Student: The target is an HPr domain-containing protein: MVSYKIMLNTINDVKNFVNIVSKYEFEVDLTSGRYVIDAKSIMGIFSLDLSKPIRLDAQCDANSKFIEEIKPFIVE

The starting minibinder is: SEANMRFFLDSVRELEDQAEYFAAGDFGKLVWSKEQLVRVYKNLHHFFGELVAEAKNPSPIEKQLLRETRETLDRIKAALESQ

All structures and changes in binding here are computed, not measured.

What happens in the first trial, with N43I in the binder?

Tutor: It is predicted to bind more weakly, so the starting design remains the parent, the best so far. N43 hydrogen-bonds to the backbone of target F46 and L48. Isoleucine rests against target F46 and S47, but its side chain cannot form those bonds, which probably explains the loss.

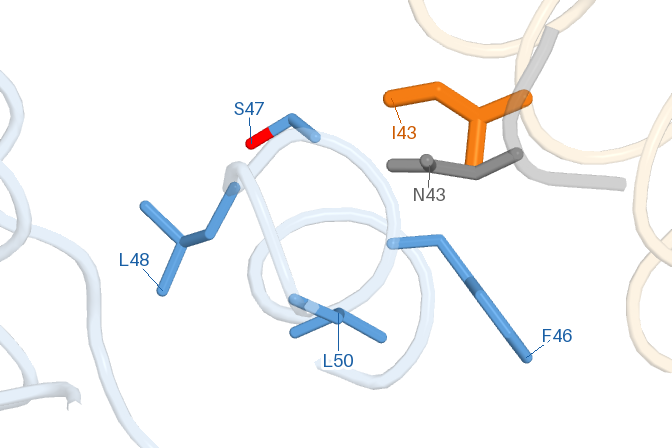
N43I beside target F46, S47, L48 and L50, with the old side chain gray, the new one orange and target residues blue. Only one of the repeated predictions is pictured each time, with dashes for its possible hydrogen bonds; the discussion ignores those that don't recur across predictions.

Student: What about F7W together with F47N?

Tutor: The predicted effect is negative. In the parent, F7 lies against target I11, V14, K15 and I42, while F47 covers target T10, I11, F46 and L50. The variant cannot be placed reliably on the target. Disrupted hydrophobic packing is plausible, but neither swap can be blamed alone.

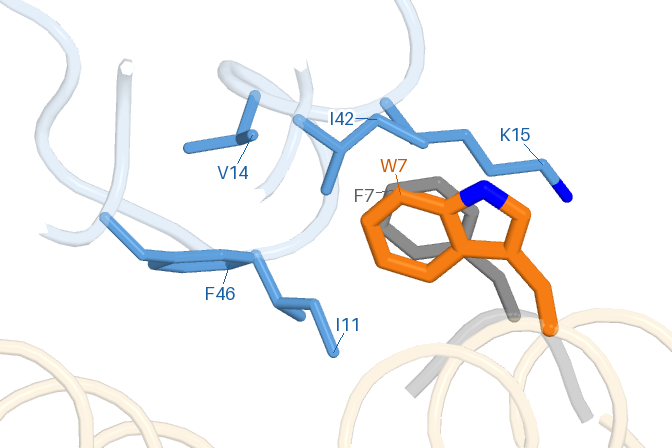
F7W with target I11, V14, K15, I42 and F46.

Student: How does A3K fare?

Tutor: It scores about level with the parent and is not kept. Alanine and lysine both only graze target K15, so the added charge seems to matter little at this edge.

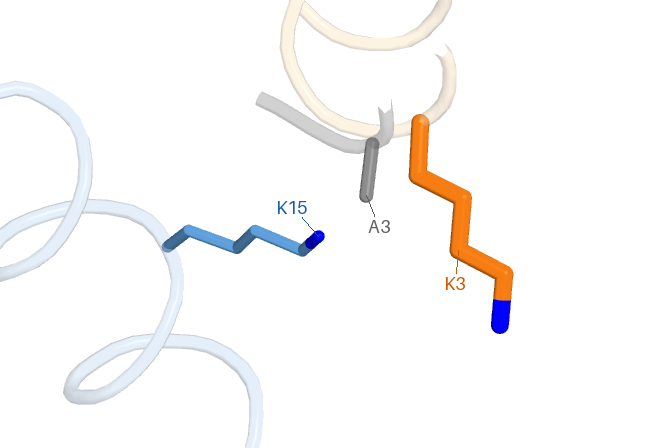
A3K beside target K15.

Student: And F7Y combined with E35H?

Tutor: That variant is expected to be a weaker binder. Tyrosine keeps target K15 and I42 but loses I11 and V14, while H35 merely brushes target Y35, where E35 has no steady partner. Binder R39 also loses its hydrogen bond to the target S47 backbone. A hydroxyl may suit the nonpolar patch poorly, though this trial does not separate the swaps.

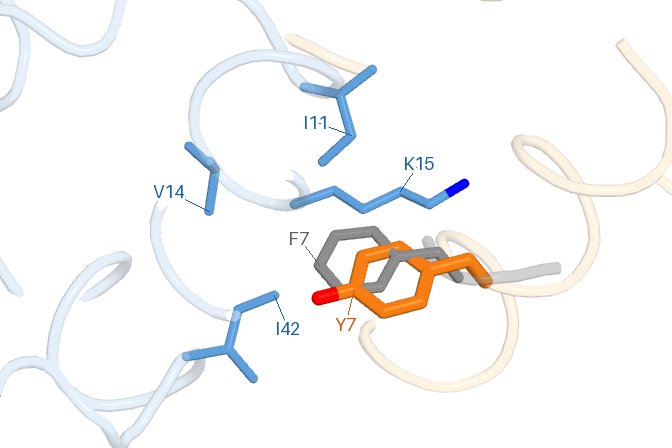
F7Y among target I11, V14, K15 and I42.

Student: What does F8Y do on its own?

Tutor: It is predicted to destabilize the complex. Either ring touches target I11, so the contacts do not explain the result. One possibility is that the hydroxyl sheds water without finding a hydrogen-bond partner.

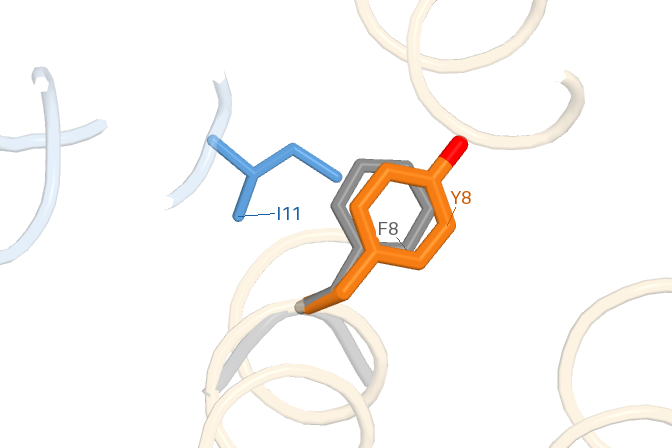
F8Y next to target I11.

Student: Does E14N change anything?

Tutor: Predicted binding is about the same, and the parent stays. Asparagine sits against target M43 just as glutamate does, suggesting that this contact needs no negative charge.

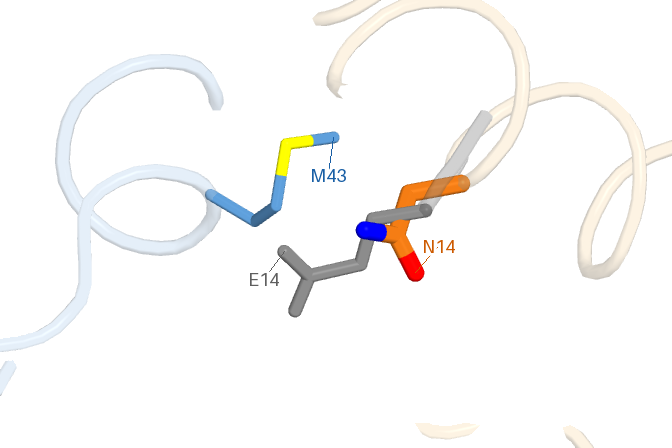
E14N alongside target M43.

Student: How does the trial with E50W turn out?

Tutor: It scores below the parent. E50, on the binder's second helix, lightly touches target N9, T10 and I11, whereas tryptophan finds no lasting contact. The swap may give up a useful polar edge without burying the large ring in return.

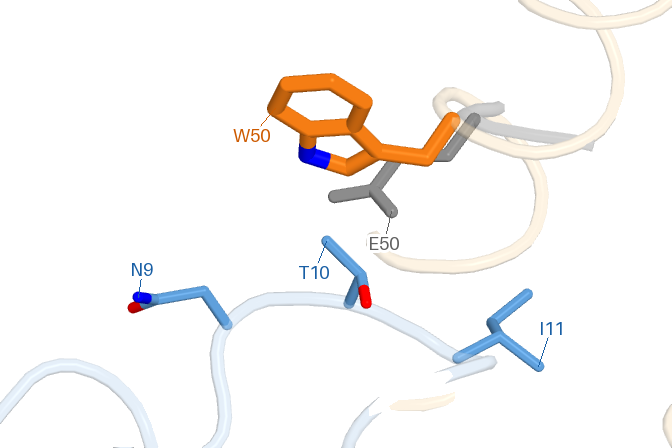
E50W with target N9, T10 and I11.

Student: What happens with F47V?

Tutor: It is predicted to bind far more weakly. The parent's ring spans target T10, I11, F46 and L50, and with valine no dependable bound arrangement emerges. Valine is hydrophobic too, but probably too short to bridge that surface. Because this swap comes alone, it points to binder F47 as an anchor.

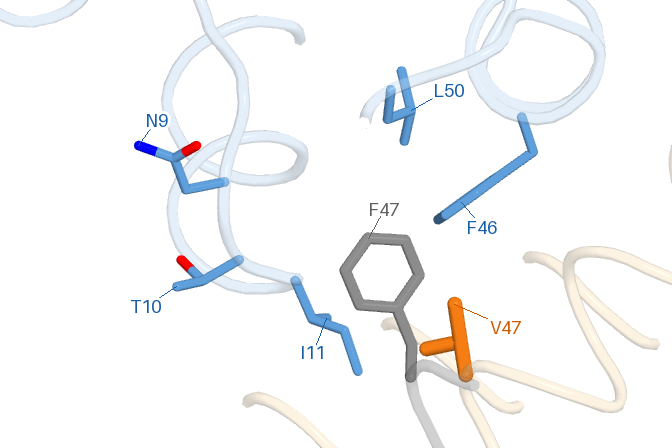
F47V amid target N9, T10, I11, F46 and L50.

Student: And the pair N4E and S11T?

Tutor: The predicted effect is neutral, so neither is carried forward. Binder position 4 trades its hydrogen bond to target K15 for contact with I11 and N12. Threonine at binder position 11 settles against target I42 and F46, which serine only skims. A loss and a gain may cancel, or both may be minor.

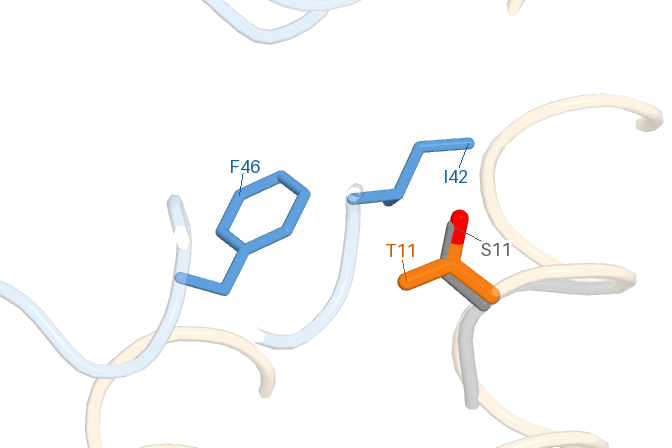
S11T near target I42 and F46.

Student: What does E35W bring?

Tutor: No appreciable change in predicted binding. Neither glutamate nor tryptophan holds a steady contact with the target here, so the extra bulk apparently goes unused.

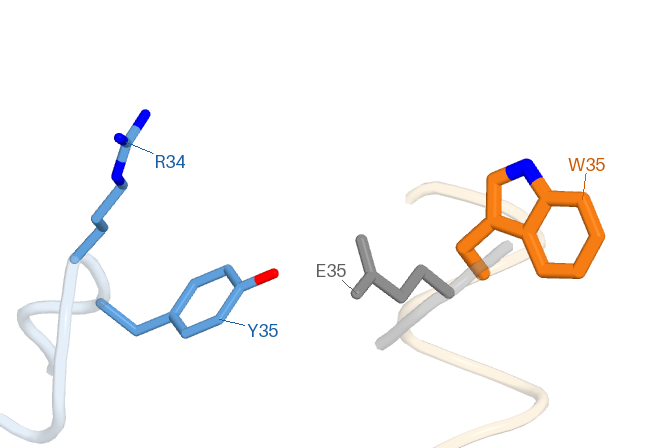
E35W with target R34 and Y35.

Student: How about tryptophan near the start of the first helix, A3W?

Tutor: It scores much like the parent, which stays in place. The ring leans on target K15 more fully than alanine does, but binder F7 loses target I11 and V14. Added contact at the rim may come at the expense of packing nearby.

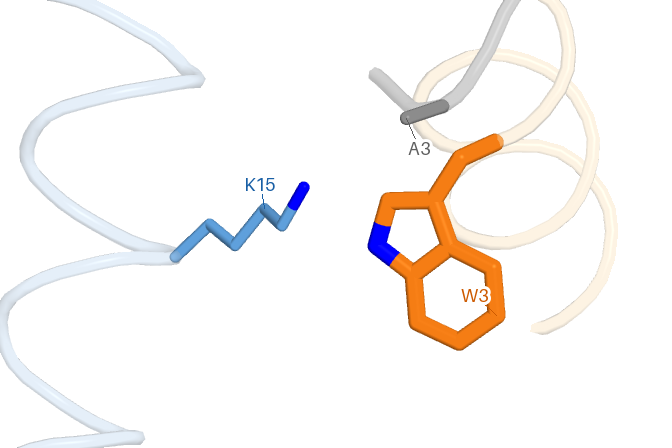
A3W beside target K15.

Student: What is the outcome for L15Y?

Tutor: It is expected to bind about as tightly as the parent and is not kept. Tyrosine makes fuller contact with target M43, which leucine hardly reaches, while binder R39 loses its hydrogen bond to the target S47 backbone. Again, a closer contact brings no net predicted benefit.

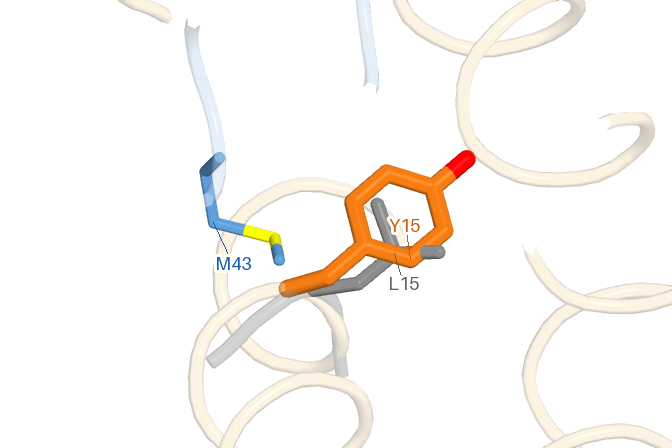
L15Y next to target M43.

Student: And W32F, in the binder's loop?

Tutor: This swap is predicted to stabilize the complex, and the variant becomes the parent. Both rings lie against target M43 and G44, so the contacts leave the gain unexplained. Perhaps the smaller ring fits more easily against the backbone that glycine leaves exposed.

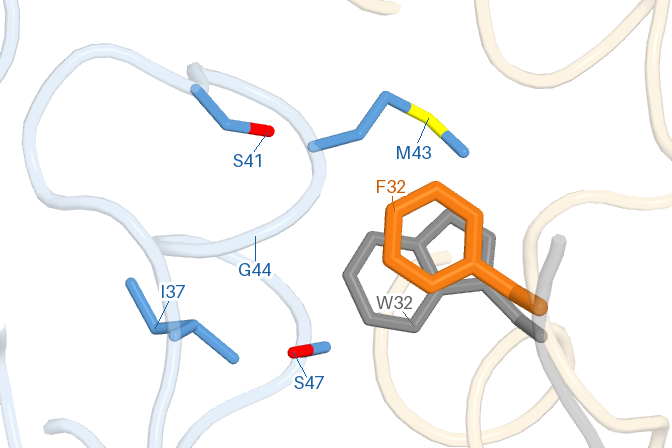
W32F with target I37, S41, M43, G44 and S47.

Student: With F32 in place, what do R39Q and V40I do?

Tutor: Together they score above the parent, and both are carried forward. Glutamine gives up arginine's hydrogen bond to the target S47 backbone, but still touches S47 and L48 and adds D49. Isoleucine meets target M43, F46 and S47, as valine does, and its extra carbon may fill the space better. Binder F32 and Q36 also gain contact with target S47, and binder N43 with target L50. This suggests a snugger fit across the region, though neither swap can take the credit alone.

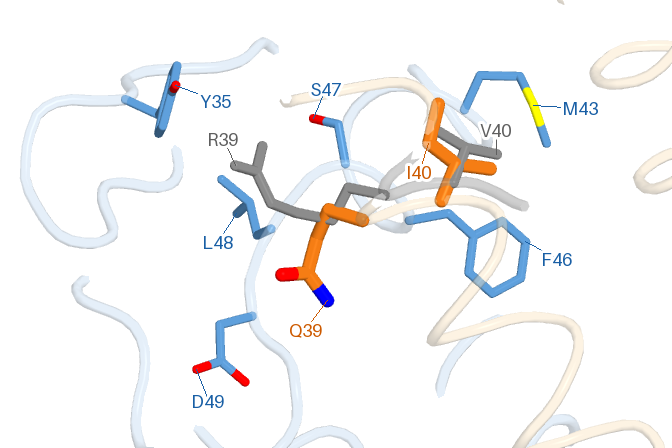
R39Q and V40I with target Y35, M43, F46, S47, L48 and D49.

Student: How does F8L compare with that parent?

Tutor: It is predicted to bind more tightly, so L8 joins the parent. Leucine keeps the contact with target I11. Around it, binder N4 now reaches target I11 and N12, and binder F7 regains target V14, a contact lost in the previous trial. Since tyrosine scores below phenylalanine here, a smaller nonpolar side chain may let the first helix seat better.

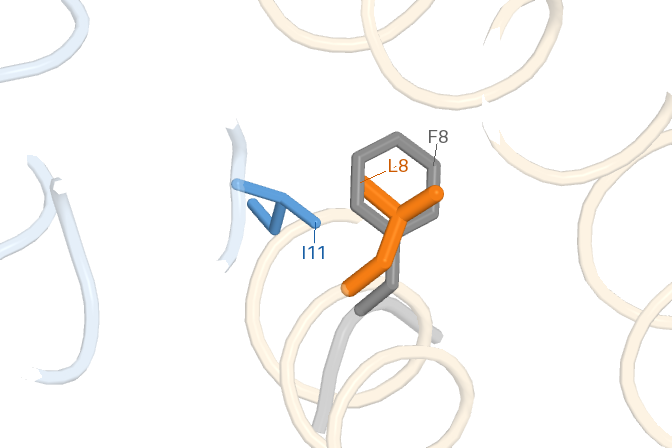
F8L beside target I11.

Student: What about Q39Y?

Tutor: The predicted effect is negative, and Q39 stays. Both side chains touch target S47, L48 and D49, so those contacts offer no explanation. Elsewhere the changes are mixed: binder F7 exchanges target V14 for F46, for instance, and binder S11 loses target F46. The rigid ring may shift how the binder sits.

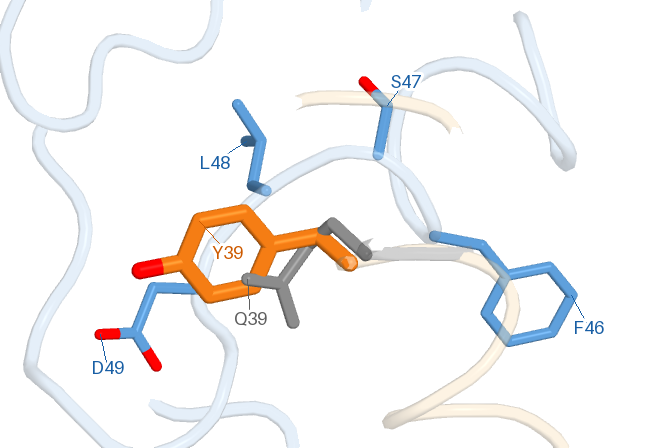
Q39Y with target F46, S47, L48 and D49.

Student: Which design comes out best overall?

Tutor: The one carrying F8L, W32F, R39Q and V40I, which is predicted to bind far more tightly than the start, with a confidently modelled interface. Its sequence is: SEANMRFLLDSVRELEDQAEYFAAGDFGKLVFSKEQLVQIYKNLHHFFGELVAEAKNPSPIEKQLLRETRETLDRIKAALESQ

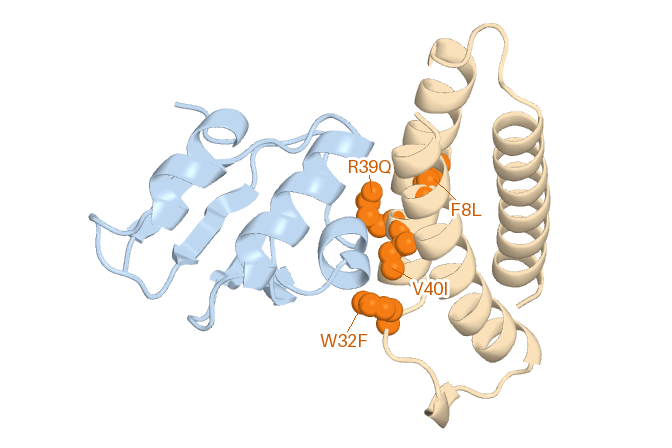
The whole final complex, with the target pale blue, the binder pale orange and side chains that differ from the start as orange spheres.

Student: So what does this target want from a binder?

Tutor: The predictions favor hydrophobic cover over target I11, V14, I42, F46 and L50. The clearest requirement is the binder's phenylalanine at 47, supported by L44 and L51. Phenylalanine also looks suitable at binder position 7, although its replacements appear only in paired swaps. Beside this nonpolar core, binder N43 supplies an amide that hydrogen-bonds to the target backbone at F46 and L48.

Around those anchors, the predictions favor leucine at binder position 8 against target I11, phenylalanine at 32 against target M43, and glutamine at 39 paired with isoleucine at 40 around target S47. In the final model, binder E35 also forms a salt bridge with target R34 and a hydrogen bond to Y35, though no trial establishes their value.

They disfavor shrinking binder F47 to valine, replacing the amide at 43 with isoleucine, and placing tyrosine at 8 or 39 or tryptophan at 50. Larger side chains at binder positions 3, 15 and 35 bring no predicted gain, so fit appears to matter more than bulk.